Editing a minibinder against a DUF6879 family protein

The binder covers a surface made of short helical stretches, a bit of strand and the C-terminal tail of its target, a DUF6879 family protein from Micromonosporaceae. Nonpolar side chains lie there among charged and polar ones.

Target sequence: MEDPTSFEYLMEHFRTAAFRLEVRRSYGIPSEDAAFQTFLAGDDPGADWLSDWLGGVREKTAAGRRIERVRVVDEPPSNFLRFELSVTPYNLEAGEDIRYLPRGAAEELALPNEDFWLFDARAVLILNFNDDDQFSGTKPITDPVKVAPYASAREVAWRNALSYQAYLSIMNNQKIGHR

Starting binder, 68 residues: SRPKPGETVMEAFLPYFKRLTKLQRQAERQGDLARIAALDVLADQFKPNAGDPYALDDIVEAAEEVIA

Computed backbone of the complex, before any changes:
């Protein structure tokens, strides 16, 4: 019998939308770390390391199911963020909708400082990390009263987050010219 | 509150974002559906223009007139 509150089950069976808020600066994922090292060396990591994820995204989004993500990011952009930005076109092409929100804006909006998934506005998975910044599992929340603040946070984050192209237009250290 | 030559685009973005957000909260507290809708239109223009501080200044000025 499958665990109906596992990430694997919820990601396979959500009907309408899966939303992720990303607020952490690191996640300790080995395949991502290897691709990041390739990027730092000046080489193209490509998207093969993401192929299982992107394949699932293509299947779900082709069926009309939404996969949404807001990344809360620091200024100035870290090398890791520059790596993530270099990869984002592959996610967008697969149908994943990734938006970016500067941390100062997220703070103005009073968004929770928690990484979570929200499925169909009905199930939340909080991502837990230990004292060494390593992923240590999820905490499911399905009580509608406890889910409601996360559904509200998704609405606020999504409405205010910048598209990939809009974020690219502000992330560099360009100066304002005279008008 | 006008764009300042020599300032970075990112440095200008956040103050304009904060000003627009405060006006949106004001309209919501008042329950003013017409102003909420007008500010939503301006917010839709704001995000794609994030990299143009002069456009942001114009949008926020228009939002201030909606509330006035």
């Amino acid at each position: 019998m499958e665990d109906p509150t596992s990430f694997e089950y919820l990601m396979e069976h959500f009907r309408t939308a899966a939303f992720r808020l990303e607020v952490r600066r690191s996640y300790g994922i080995p395949s991502e770390d290897a691709a990041f090292q390739t990027f730092l060396a000046g080489d193209d990591p490509g998207a093969d390391w993401l192929s299982d994820w992107l394949g699932g995204v293509r299947e779900k989004t082709a069926a009309g199911r939404r996969i949404e993500r807001v990344r809360v990011v620091d200024e100035p952009p870290s090398n890791f963020l520059r790596f993530e930005l270099s990869v984002t076109p592959y996610n967008l092409e697969a149908g994943e909708d990734i938006r970016y929100l500067p941390r100062g804006a997220a703070e103005e909006l009073a968004l929770p400082n928690e990484d979570f998934w929200l499925f169909d506005a009905r199930a939340v998975l909080i991502l837990n990390f230990n004292d060494d910044d390593q992923f240590s599992g999820t905490k499911p929340i399905t009580d509608p009263v406890k889910v409601a603040p996360y559904a509200s946070a998704r609405e606020v984050a999504w409405r205010n987050a910048l598209s990939y192209q809009a974020y690219l237009s502000i992330m560099n250290n360009q100066k304002i010219g005279h008008r | 509150s006008r764009p300042k030559p020599g300032e970075t685009v990112m440095e200008a973005f956040l103050p304009y974002f904060k000003r627009l957000t405060k006006l949106q909260r004001q309209a919501e507290r008042q329950g003013d559906l017409a102003r909420i809708a007008a500010l939503d239109v301006l917010a839709d223009q704001f995000k794609p223009n994030a990299g143009d501080p002069y456009a942001l200044d114009d949008i926020v000025e228009a939002a201030e007139e909606v509330i006035a």

The binder's opening loop runs along the target's tail around I176, and its first helix crosses target I170, A105 and E108. Its second helix meets target R159 through L162, and its third returns to the tail.

All structures and binding changes here are computed predictions, not measurements. Each variant is compared with the baseline, the best design up to that point. Edits always name binder residues.

1. In P5Q+Y54D, loop residue P5 starts against target H178, while Y54, in the third helix, lies on target I176 and R179 and hydrogen-bonds to the G177 backbone. Predicted association is strongly disfavored relative to the baseline. No reliable bound structure emerges. Aspartate may be too small to replace the ring, though losing the rigid proline could also matter.

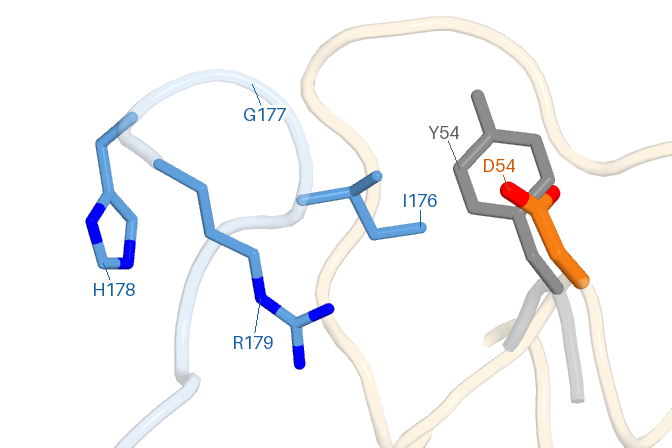
Y54D beside target I176, G177, H178 and R179, with the old side chain gray, the new one orange and target residues blue. These views use one predicted model apiece and draw its polar contacts as dashes; the text goes by what most predictions agree on, which may be fewer bonds.

2. V9A+F17I edits the first helix, where V9 touches target I170 and Q174, and F17 spans target A105, E108, L109 and N160. With both edits in place, the binder is predicted to bind far more loosely. Its placement becomes uncertain. Both side chains shrink, probably leaving nonpolar surface uncovered.

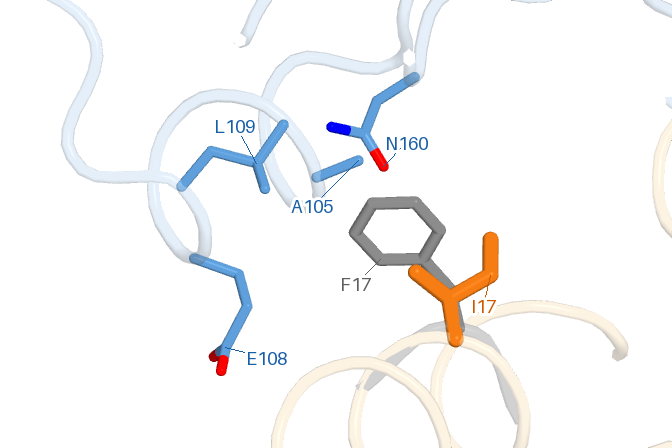
F17I with target A105, E108, L109 and N160.

3. Consider F17M+K18T, which replaces the same phenylalanine and a lysine resting on target E108. Predicted affinity falls sharply, with no dependable pose. Flexible methionine may substitute poorly for a flat ring, and threonine lacks lysine's reach and charge.

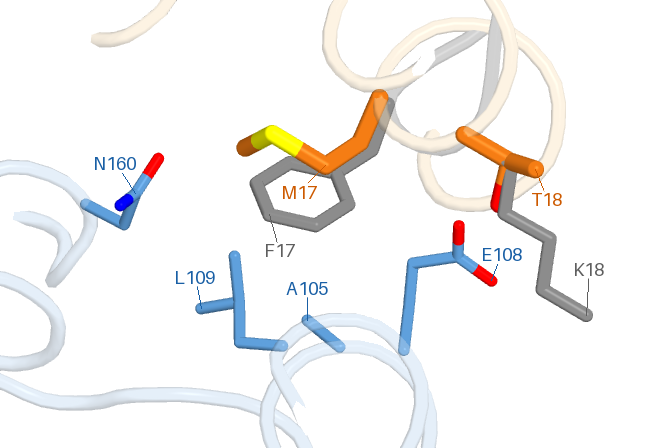
F17M+K18T with target A105, E108, L109 and N160.

4. L14I+P53M changes a first-helix leucine lying on target G104 and A105, and a third-helix proline against target I176. The modelled association is heavily disfavored, and the binder finds no convincing position. Isoleucine branches nearer the backbone and might fit this close approach badly, but the proline edit could equally be responsible.

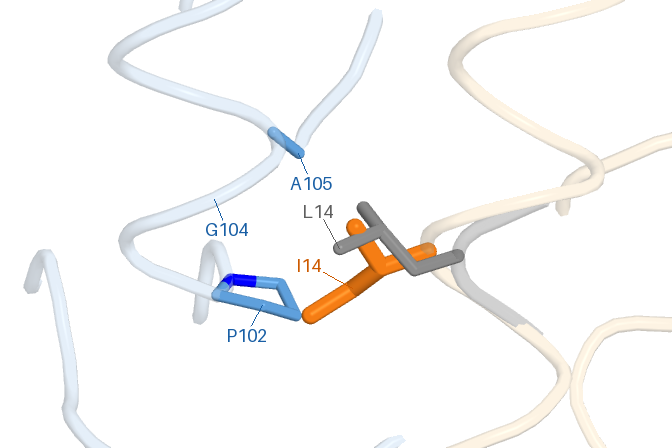
L14I near target P102, G104 and A105.

5. In E7Q+K47R, loop residue E7 touches target I176 and pairs with it backbone to backbone. K47, in the second helix, hydrogen-bonds to the target's R159 backbone and contacts N160 and L162. Once both edits are made, the binder is expected to bind more tightly, and this becomes the baseline. Q7 and R47 preserve those interactions, and R47 also lies against R159, although binder D52 loses its salt bridge to target R179. Arginine's broad, hydrogen-bond-donating tip may help, but neither edit is tested alone.

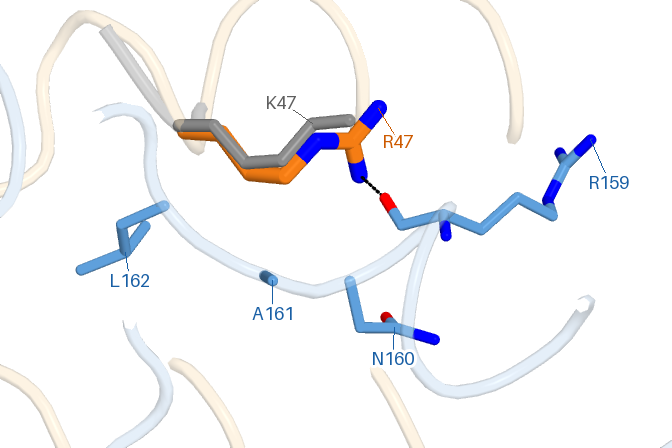
K47R with target R159, N160, A161 and L162.

6. Take K4L+R47Y. Loop residue K4 only grazes target I176, whereas R47 holds the target's R159 backbone, N160 and L162. Computed affinity is greatly lowered. L4 remains marginal, and Y47 hydrogen-bonds to N160 but loses R159, which suggests that a ring cannot do the job of a long, basic side chain here.

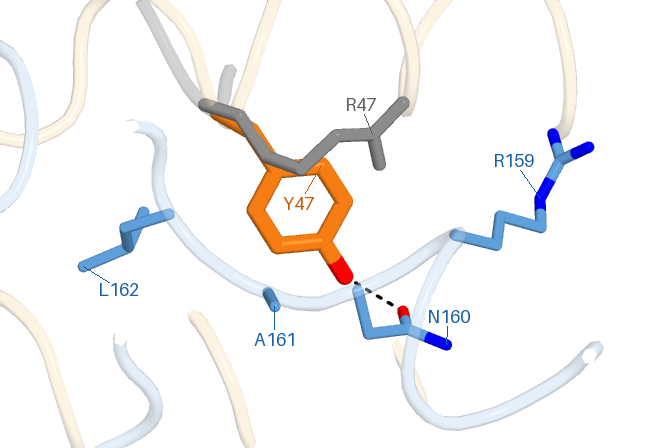
R47Y with target R159, N160, A161 and L162.

7. A43G+Y54W alters a second-helix alanine with no lasting target contact and the tyrosine on target I176, G177 and R179. Predicted association is favored over the baseline, so both edits are kept. G43 stays off the target. W54 lies on R179 without the G177 hydrogen bond, and binder D58 gains a salt bridge to R179. The larger ring plausibly suits arginine's flat, charged group, though A43G may contribute.

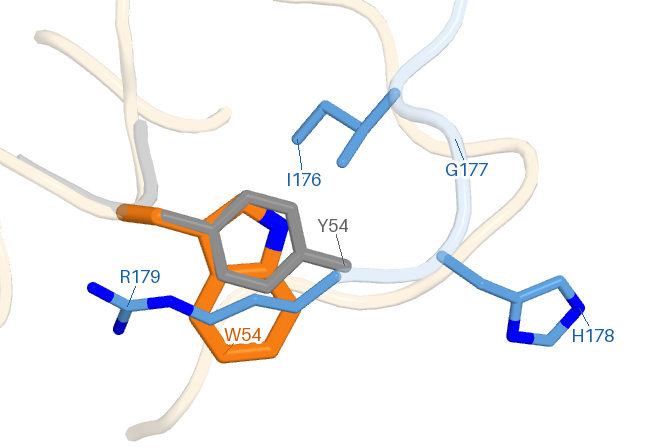
Y54W with target I176, G177, H178 and R179.

8. K18E reverses the charge of the lysine against target E108. With this edit alone, modelled binding is much looser, and no trustworthy pose remains. Repulsion between neighboring glutamates is the likely cause.

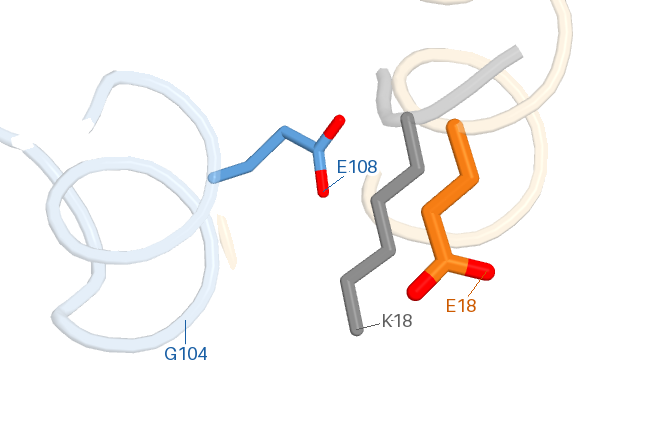
K18E near target G104 and E108.

9. Consider K4E+R47N, which revisits the lysine skimming target I176 and the arginine on target R159, N160 and L162. Expected affinity drops steeply, leaving the bound arrangement unresolved. Asparagine may be too short to reach the R159 backbone, although the charge reversal at binder position 4 confounds the comparison.

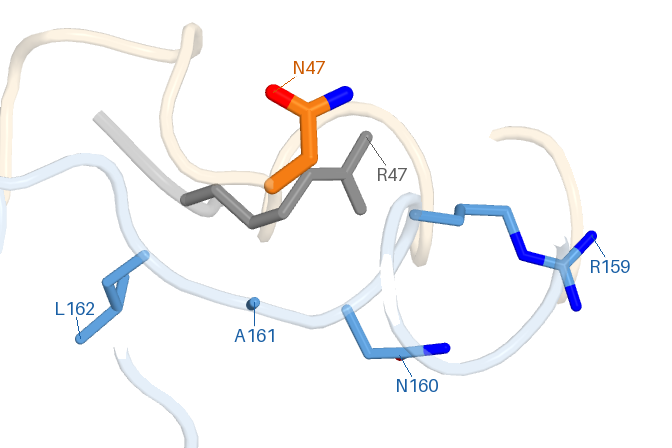
R47N with target R159, N160, A161 and L162.

10. A12L+L14R changes two first-helix residues: A12 hardly meets target I176, and L14 covers target G104 and A105. Association is predicted to be strongly disfavored, with no settled pose. Arginine probably puts bulk and charge where a snug nonpolar contact belongs, and the larger L12 could add crowding.

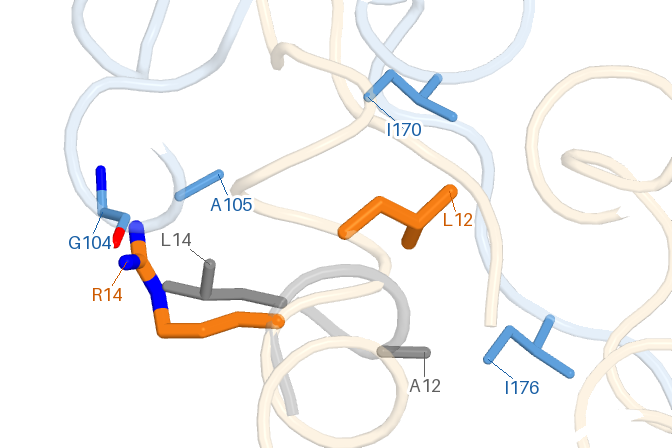
A12L+L14R near target G104, A105, I170 and I176.

11. P15S replaces a first-helix proline that makes no persistent target contact. Once serine is in place, the binder is predicted to bind more tightly, and the edit joins the baseline. S15 also stays clear of the target, and the bridge from binder D58 to target R179 disappears, so contacts do not explain the gain. Restoring a backbone NH may steady the helix carrying F13, L14 and F17.

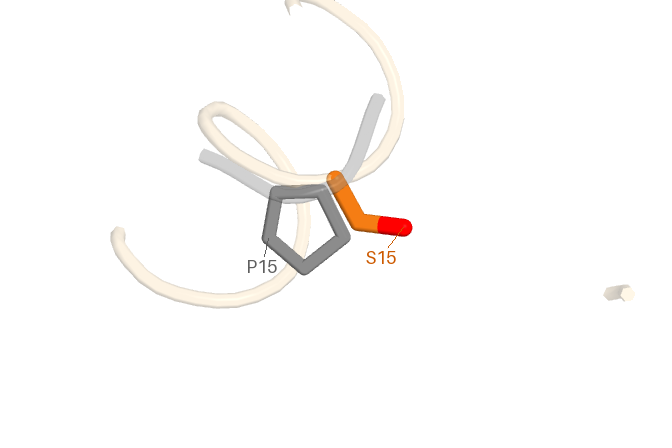
P15S, with no target residue close enough to be drawn.

12. Take Q7M+A50L, in the binder's loops, where Q7 pairs with target I176 and A50 touches target L162. Predicted affinity is much lower. M7 keeps the pairing and L50 additionally reaches target A166. However, binder R47 comes off N160 and L162, and binder G51 loses its hydrogen bond to target S169. Leucine may wedge this region apart.

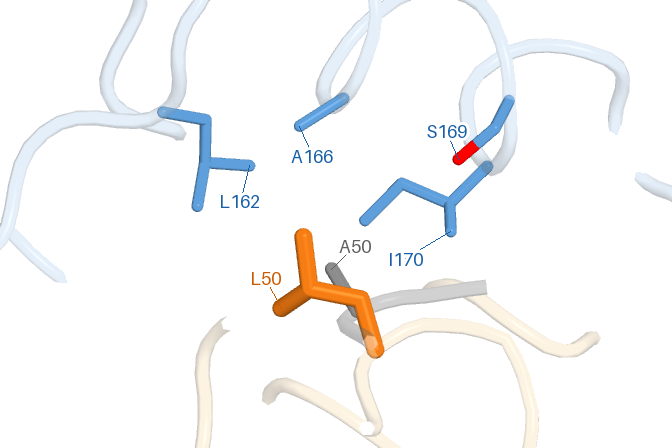
A50L with target L162, A166, S169 and I170.

13. A12M+R47S edits the alanine at the fringe of target I176 and the arginine on target R159, N160 and L162. Computed association is disfavored relative to the baseline. M12 remains peripheral, and binder P3 leaves I176. S47 keeps L162 and hydrogen-bonds to the target's S163 backbone, while binder D44 forms a salt bridge with R159. These additions apparently fall short of replacing arginine's hold.

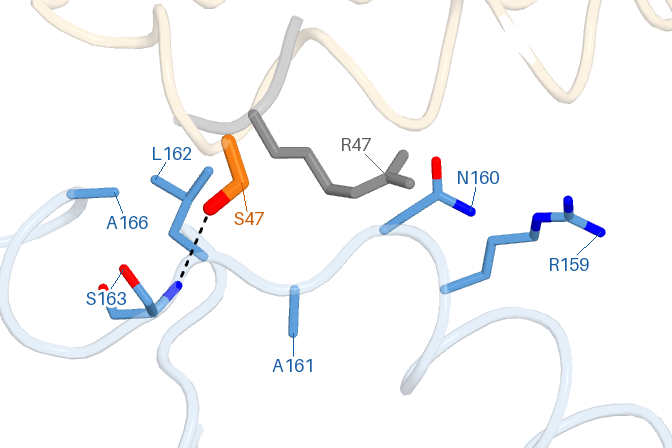
R47S with target R159, N160, L162 and S163.

14. F13Y adds a hydroxyl to the first-helix ring that now contacts target P102, L162 and I170. With tyrosine there, the binder is expected to bind about as before, and the baseline keeps F13. The same contacts persist, suggesting that the ring does the work and the hydroxyl is merely tolerated.

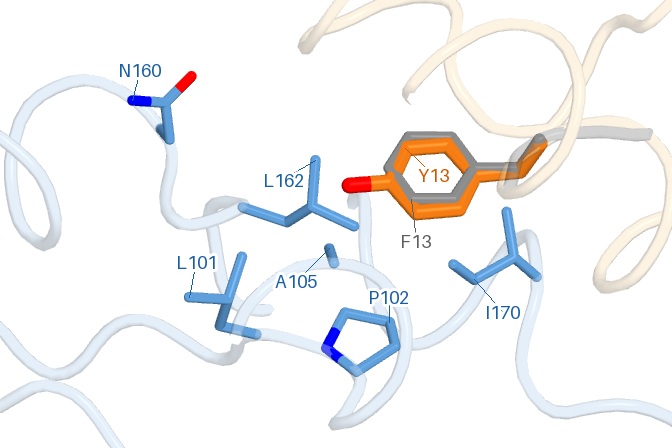
F13Y with target P102, L162 and I170.

15. Consider M10Y+F17L, in the first helix. M10 rests on target P102 and I170, and F17 on target A105, E108, L109 and N160. Modelled affinity is sharply lowered. Y10 keeps methionine's contacts and adds target E75, but L17 retains only A105. Together with the isoleucine and methionine variants, this points to a need for the ring at position 17, though each has a companion edit.

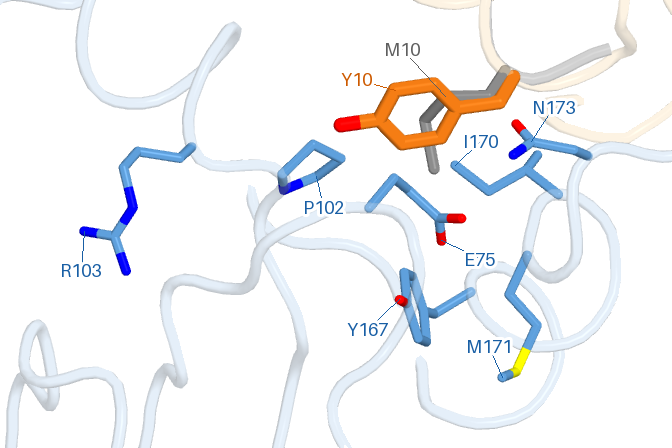
M10Y near target E75, P102 and I170.

16. K4L+F13E replaces the lysine brushing target I176 and the ring on target P102, L162 and I170. Predicted association is heavily disfavored, and no credible complex forms. Burying a carboxylate among nonpolar side chains is probably costly, whereas tyrosine preserves the ring.

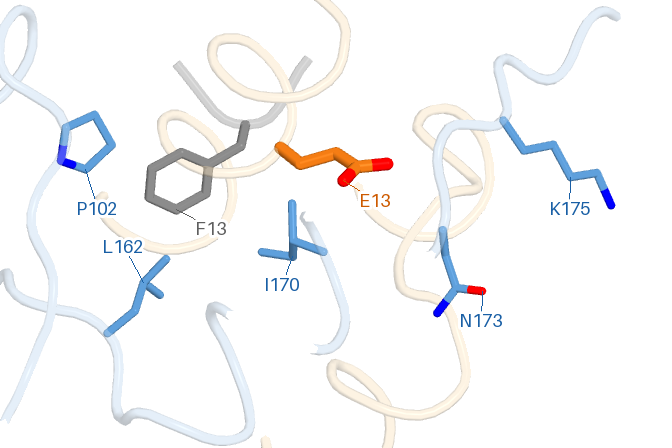
F13E with target P102, L162 and I170.

17. In M10R+R25E, M10 starts on target P102 and I170, while R25, farther along the first helix, makes a salt bridge with target E108 and hydrogen-bonds to its backbone. With both edits, binding is predicted to be far looser, and the pose is uncertain. E25 likely repels E108, and R10 brings charge onto a nonpolar patch; either could account for the loss.

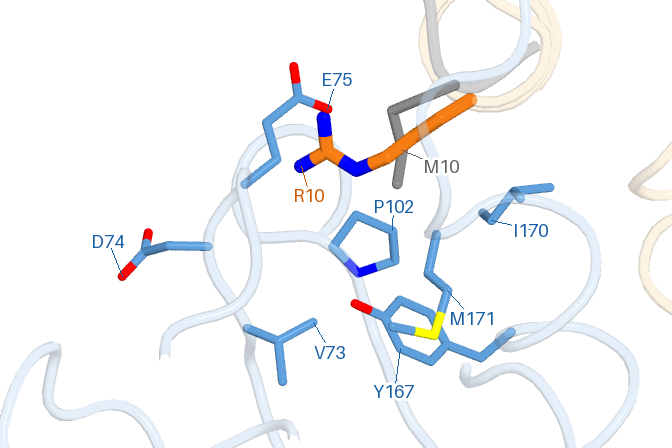
M10R near target E75, P102 and I170.

The best design overall carries E7Q+P15S+A43G+K47R+Y54W. It is predicted to bind far better than the starting binder, with a confidently modelled interface.

Final sequence: SRPKPGQTVMEAFLSYFKRLTKLQRQAERQGDLARIAALDVLGDQFRPNAGDPWALDDIVEAAEEVIA

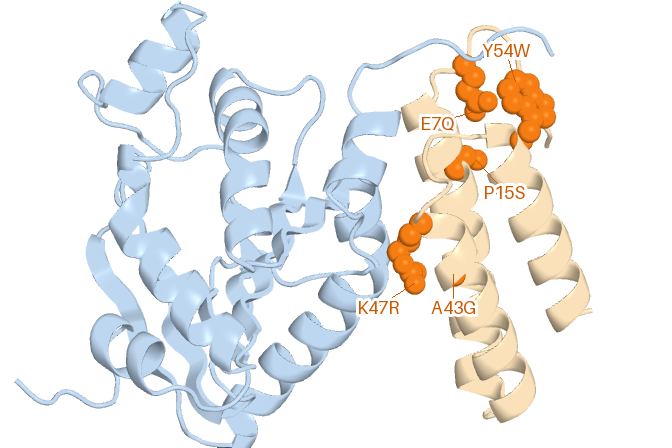
The final complex, with the target pale blue, the binder pale orange and side chains that differ from the start as orange spheres.

The predictions favor a nonpolar face on the binder's first helix: V9 and M10 against target I170, an aromatic ring at 13 against target P102, L162 and I170, leucine at 14 over target G104 and A105, and phenylalanine at 17 reaching target L109 and N160. Beside target E108 they favor the positive charges of K18 and R25, and within the helix, serine over proline at 15.

Elsewhere they favor arginine at binder position 47 for the target's R159 backbone, a small residue at 50, and a large aromatic at 54 against target R179. The opening loop holds the target's tail partly through backbone hydrogen bonds from G6, Q7 and V9.

Avoid acids facing target E108, charges on the nonpolar face, smaller side chains at 17 or 47, and bulk at 50. Because most edits come in pairs, the firmest single-position evidence is at binder positions 13, 15 and 18.